Mutations in a minibinder against a clostridial transporter

The target is a transporter from an unclassified Clostridium, and the sequence may be one domain of it.

Target sequence: MSYIPMIPVIPPVFMPRQRQLTPPGPPPDQISEAEMQSQLAKSSGIKSVNQKSIRPCLFRFVYIWPKRGKGFWSWLTYVGKKSVSGYRWYRRRWVYFGMDLKEIKSFICK

Starting binder sequence: DEIERIAEEFLEAVRRGGREQFDFSPDARDASRAHVVGFLGAQGFSEDRAEAAFERKRPEFRRVFRALQ

Co-folded model of the target and the binder:
Amino acid sequence: MSYIPMIPVIPPVFMPRQRQLTPPGPPPDQISEAEMQSQLAKSSGIKSVNQKSIRPCLFRFVYIWPKRGKGFWSWLTYVGKKSVSGYRWYRRRWVYFGMDLKEIKSFICK
Amino acid sequence: DEIERIAEEFLEAVRRGGREQFDFSPDARDASRAHVVGFLGAQGFSEDRAEAAFERKRPEFRRVFRALQ
Repeated sequence: MSYIPMIPVIPPVFMPRQRQLTPPGPPPDQISEAEMQSQLAKSSGIKSVNQKSIRPCLFRFVYIWPKRGKGFWSWLTYVGKKSVSGYRWYRRRWVYFGMDLKEIKSFICK
Repeated sequence: DEIERIAEEFLEAVRRGGREQFDFSPDARDASRAHVVGFLGAQGFSEDRAEAAFERKRPEFRRVFRALQ
């Protein structure tokens, strides 16, 4: 059994919150075109996403639009001053990821 | 030092899990830093300590992540 954020240095028997540290299932439905356009318009002119704005999304599904590349679903397990980390949905599975806040164009929490 | 040991164990997990368990997207130039700091932060270490631990072995972390991209 391999839990990336709960790596073997933490015994599984002492981790009752395992259900909270891994996504509860596959991501939600795709973001609608209208919702996407609305959110991207709201974030226009913002130089960077800050910790305070994204921290309420901790342990929730978050759709992230990066400044470069395609948007993706994520499940955040850490929100720091400069970066976030957790799981990213990729090719029908969750993989561990970390990303600088300055690389995020916009996001939607579900 | 406990944080150094845990950071090294994380790096070994990255080597073992590779692309099956970790995102090596080229979209984030500092992906290795964000990965390591996020992992150590989730373990309860302060962000300042986590960043310092990453910086002490920055070339090694960057080399491993680049090899798997």

Structures and effects alike are computed, not measured: each effect comes from comparing how a structure prediction model scores the interfaces.

1. What does Q43L do, in helix 2 of the binder? Predicted binding is unchanged, so the starting design remains the template, meaning the best design so far. Q43 makes only slight contact with the target's I10. L43 rests against the target's F14 instead. The new contact joins two hydrophobic side chains, which is reasonable chemistry, but it brings no predicted gain.

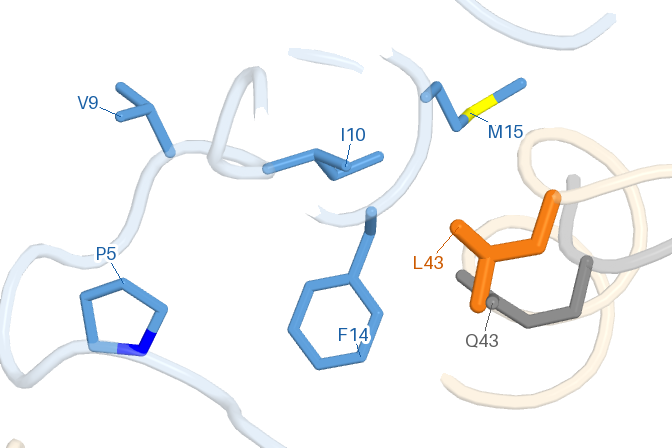
Close-up of Q43L, with the old side chain in gray, the new one in orange and target residues including I10 and F14 in blue. Throughout, dashed lines are the polar contacts of just the one model drawn; some don't hold up in repeat predictions, and the text doesn't count them.

2. How does the binder respond to E47R, in helix 3? Predicted binding is greatly reduced, and the template keeps E47. In the template, E47 lies against the target's G80 and K81, and its side chain hydrogen-bonds to the backbone of K81. With R47, the model settles on no reliable placement, so the new contacts cannot be read. A likely reason for the loss is charge: the mutation removes an acid from beside a lysine.

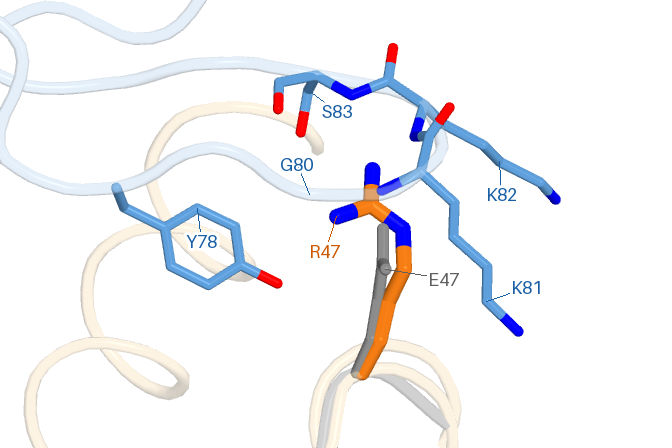
Close-up of E47R, with the variant laid onto the earlier design's pose, showing target residues Y78, G80, K81, K82 and S83.

3. Can a large aromatic side chain replace the acid at position 51, also in helix 3, through E51W? Predicted binding is greatly reduced here too, and the mutation is dropped. E51 touches the target's K82 only lightly, and W51 finds no lasting contact with the target at all. Losing a negative charge near a lysine may contribute, but so slight a contact does not explain so large a drop.

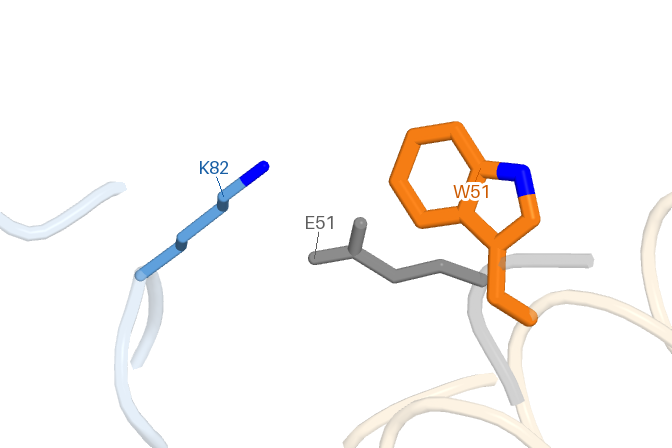
Close-up of E51W, showing target residue K82.

4. What follows from Q21K, in the loop between helices 1 and 2? Predicted binding is improved, and K21 becomes part of the template. The residue's own listed contact stays the same: both Q21 and K21 pair backbone to backbone with the target's Y96. Elsewhere, the backbone of the binder's A42 gains a hydrogen bond to the target's R19. These contacts do not clearly show why lysine is favored, since the side chain itself gains no listed partner.

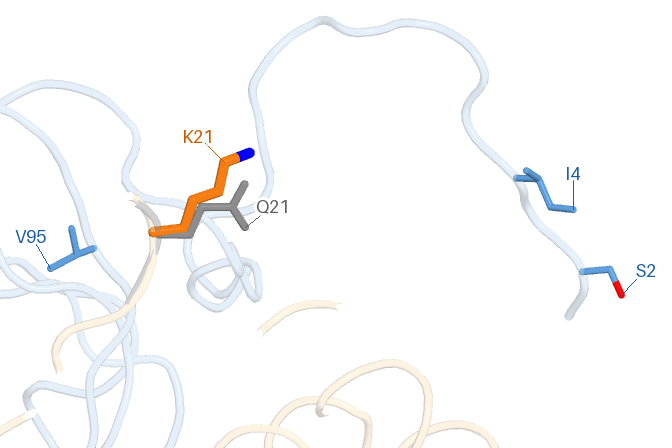
Close-up of Q21K, showing target residues S2, I4 and V95.

5. Position 47 comes up again, this time with an uncharged side chain: what does E47M do? Predicted binding is greatly reduced, and E47 stays in the template. There, the E47 side chain hydrogen-bonds to the target's Y78 and to the backbone of K81, while also lying against G80 and K81. The model finds no dependable placement for the M47 variant. Methionine is close to glutamate in size but has no charge, so the loss probably reflects the missing acid. The same reading fits E47R.

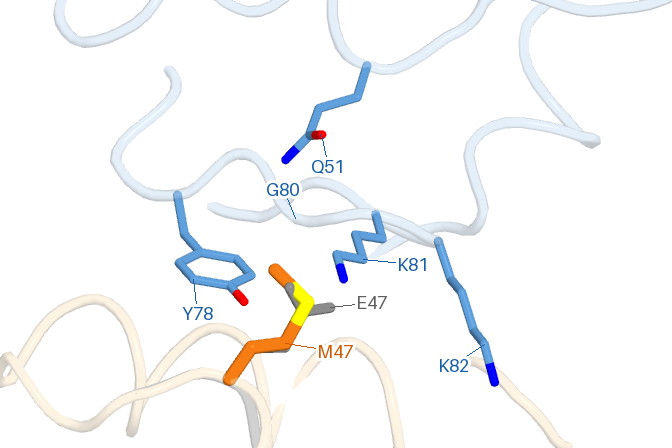
Close-up of E47M, with the variant laid onto the earlier design's pose, showing target residues including Y78, G80, K81 and K82.

6. What if the loop residue D27 becomes proline, as D27P? Predicted binding is unchanged, and the template keeps D27. The aspartate sits near the target's E103, and two negative charges would be expected to repel. P27 removes that clash and rests against E103. Relief of the repulsion seems to count for little, perhaps because this spot lies at the margin of the interface.

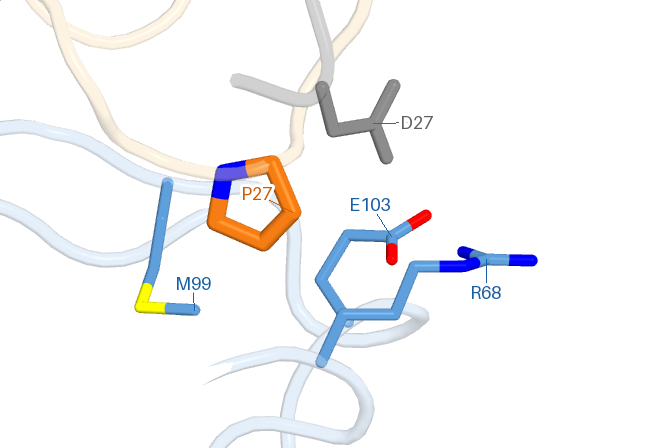
Close-up of D27P, showing target residues R68, M99 and E103.

7. How does H35R fare, in helix 2? This step leaves predicted binding unchanged, so H35 remains. H35 lies against the target's Y96, F97 and G98. R35 keeps Y96 and F97 but loses G98, and the binder's V37 loses its contact with the target's Y78. The longer, charged side chain offers no predicted advantage over histidine, even though two contacts disappear.

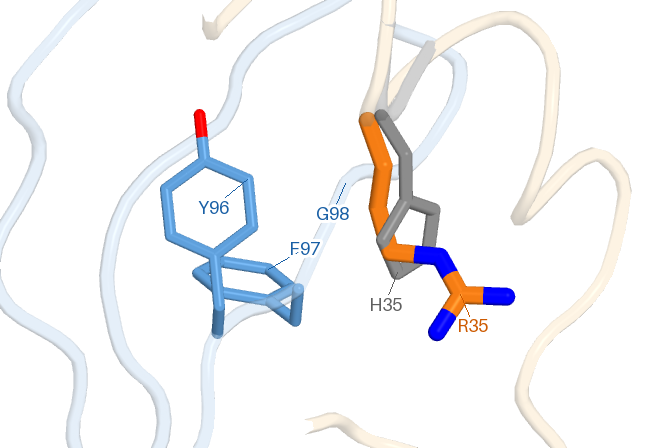
Close-up of H35R, showing target residues Y96, F97 and G98.

8. Does a greasy side chain suit position 23 in the loop, as in D23I? Predicted binding is reduced, and the template keeps D23. The aspartate forms a salt bridge with the target's R88, touches F97, and pairs backbone to backbone with Y96. I23 preserves the backbone pairing and the contact with R88, and adds contacts with the target's Y90 and V95, but the salt bridge and the F97 contact are gone. The likeliest cause is the lost negative charge opposite R88, which the added hydrophobic contacts do not make up for.

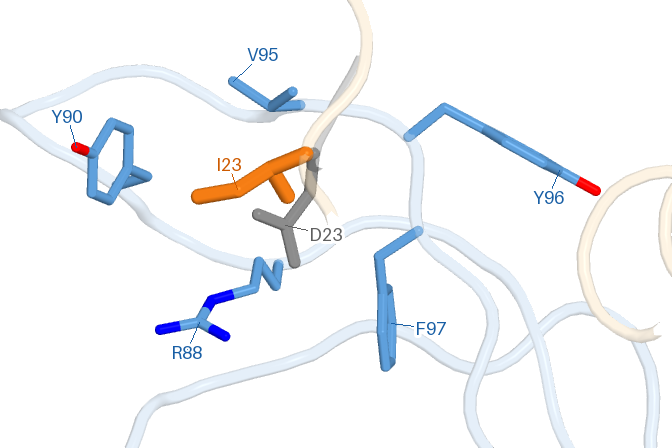
Close-up of D23I, showing target residues R88, Y90, V95, Y96 and F97.

9. Position 35 in helix 2 is tried once more: what does H35Q bring? Predicted binding is improved, and Q35 joins K21 in the template. Q35 still lies against the target's Y96 and F97, but the G98 contact of H35 is lost. That loss cannot be the source of the gain, because R35 loses the same contact without improving anything. Glutamine is polar and uncharged, which may suit this spot, but the contacts do not settle the matter.

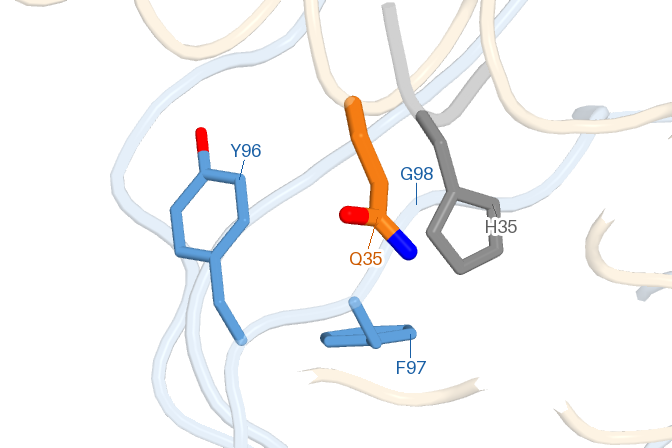
Close-up of H35Q, showing target residues Y96, F97 and G98.

10. Is the charge at loop position 19 needed, or can R19Q replace it? Predicted binding is unchanged, and the template still carries R19. The binder's R19 hydrogen-bonds to the target's R93 through its backbone, and Q19 does the same. Because the side chain takes no part in that bond, swapping it would be expected to matter little.

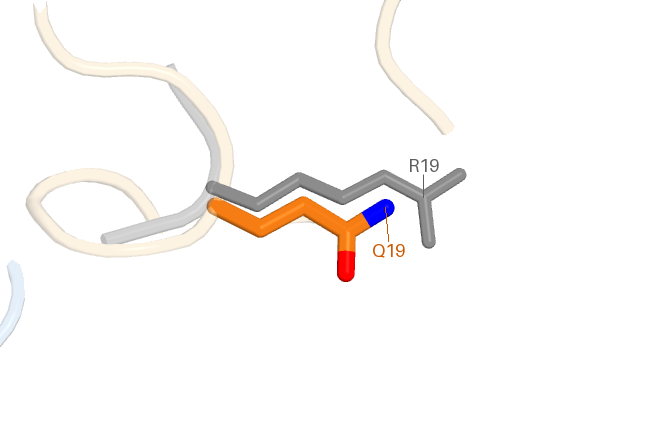
Close-up of R19Q, with no target residue close enough to be drawn.

11. What does P26L change, in the same loop? Predicted binding is improved, and L26 enters the template beside K21 and Q35. P26 has no lasting contact with the target, whereas L26 lies against the target's F72, R88 and M99. The binder's S25 also gains a hydrogen bond to R88, while D30 comes close to the target's D100, a pairing of like charges that should not help. The gain probably comes from a hydrophobic side chain meeting F72 and M99.

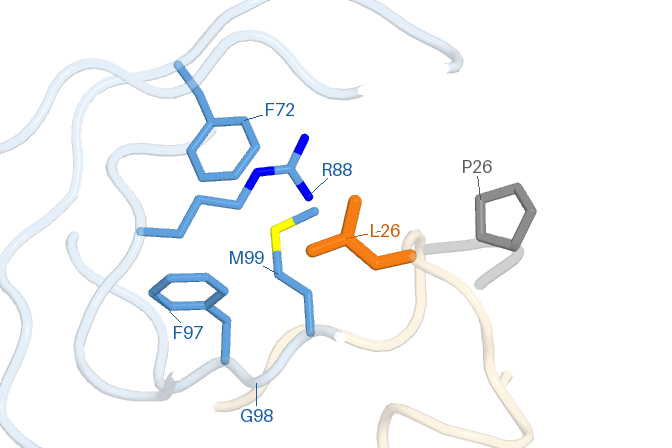
Close-up of P26L, with the old binder laid onto the new pose, showing target residues F72, R88, F97, G98 and M99.

12. With L26 now next door, does D27P behave differently? Predicted binding is again unchanged, and D27 stays. In this template, neither D27 nor P27 has a lasting contact with the target. The neighboring L26 picks up a contact with the target's F97, but this adds nothing to the prediction. Proline appears tolerated here with or without L26.

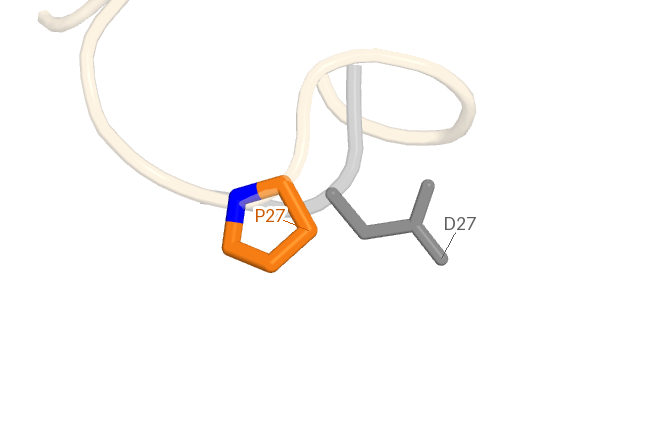
Close-up of D27P in the later template, with no target residue close enough to be drawn.

13. What happens when helix 1 loses a charge through E9Q? Predicted binding is unchanged, and the template keeps E9. Neither E9 nor Q9 holds a lasting contact with the target in these models. The two side chains are similar in size, and with no partner nearby the charge seems to matter little.

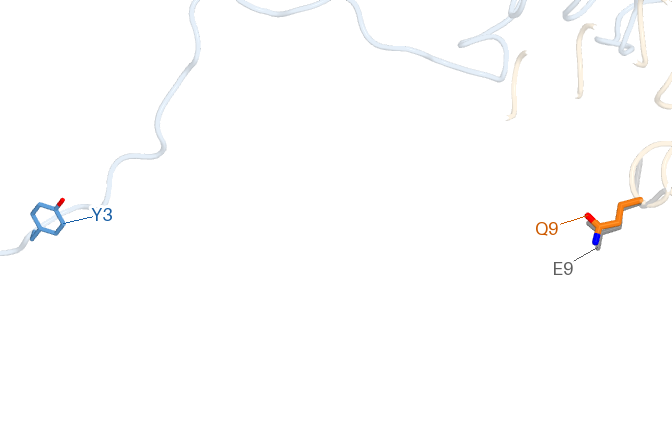
Close-up of E9Q, showing target residue Y3.

14. Can leucine stand in for the aromatic ring at loop position 22, as F22L? Predicted binding is greatly reduced, and F22 remains. Both F22 and L22 lie against the target's Y96. The backbone of Q35 even gains a hydrogen bond to Y96, though L26 loses its contact with R88. Since the main contact survives, the loss may lie in its quality: phenylalanine offers an aromatic ring to a tyrosine, and leucine does not.

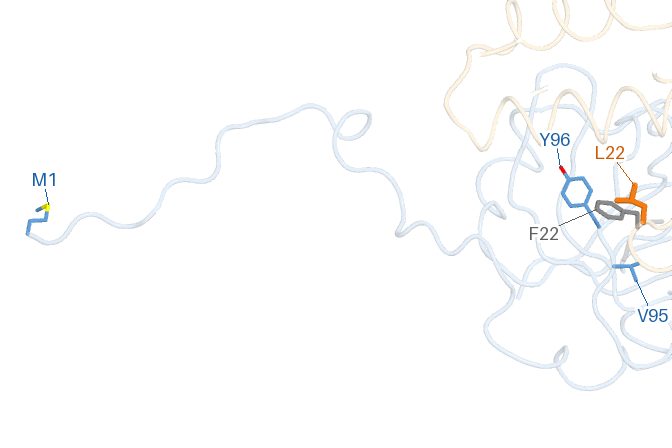
Close-up of F22L, showing target residues M1, V95 and Y96.

15. And the other phenylalanine, in helix 1: what does F10V do? The answer is a large reduction in predicted binding, and F10 is kept. F10 lies against the target's Y96, while V10 has no lasting contact with the target. Other binder residues gain some: R33 forms a salt bridge with D100, the backbone of G38 hydrogen-bonds to Y96, and F39 rests against Y96. These do not offset the change, probably because valine is too small to replace the ring.

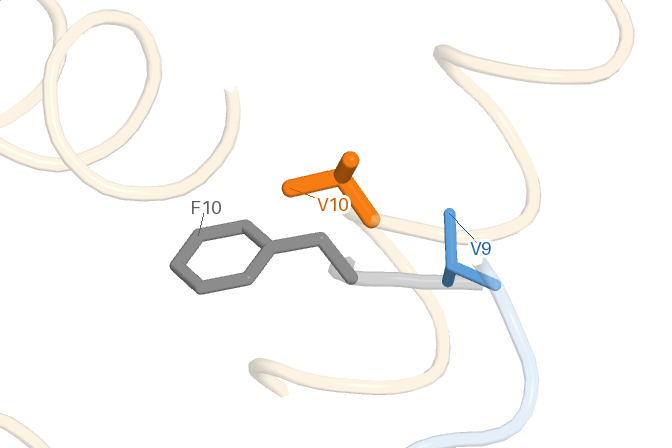
Close-up of F10V, with the old binder laid onto the new pose, showing target residue V9.

16. Does I6L, a swap between two hydrophobic side chains in helix 1, alter anything? Predicted binding is unchanged, and the template keeps I6. Neither residue has a lasting contact with the target. The backbone hydrogen bond from the binder's A42 to the target's R19 disappears, without any predicted cost. Isoleucine and leucine are alike in size and polarity, which fits the result.

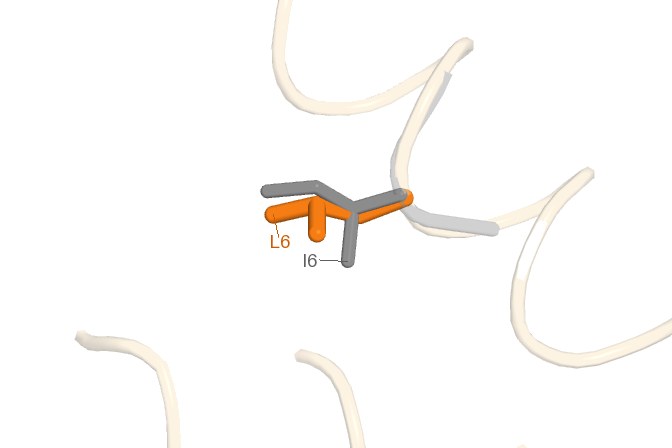
Close-up of I6L, with the old binder laid onto the new pose and no target residue close enough to be drawn.

The best design overall carries Q21K, H35Q and P26L, and its predicted binding is greatly improved over the start.

Final binder sequence: DEIERIAEEFLEAVRRGGREKFDFSLDARDASRAQVVGFLGAQGFSEDRAEAAFERKRPEFRRVFRALQ

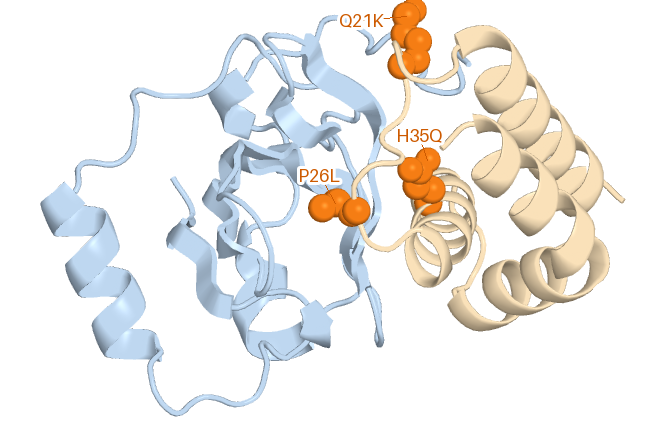
The whole final complex, with the target in pale blue, the binder in pale orange, and the side chains that differ from the start as orange spheres.

What does this target want from a binder? The predictions favor an acid at position 47, facing the target's Y78, G80 and K81, since neither arginine nor methionine replaces it. They also favor an acid at position 23, opposite R88, and glutamate at position 51, though its slight contact leaves the reason open. Around the target's Y96, phenylalanine is favored at both 10 and 22, and the smaller aliphatic side chains tried there are best avoided. Position 26 favors a hydrophobic side chain that reaches F72 and M99. At 35, neutral glutamine is preferred to histidine or arginine, and at 21 lysine is preferred to glutamine, both for reasons the contacts leave unclear. The single mutations tried at 6, 9, 19, 27 and 43 make no predicted difference, so those positions look more tolerant. The broader lesson is to match charge near the target's basic residues, keep aromatic rings on Y96, and not to expect every added contact to help.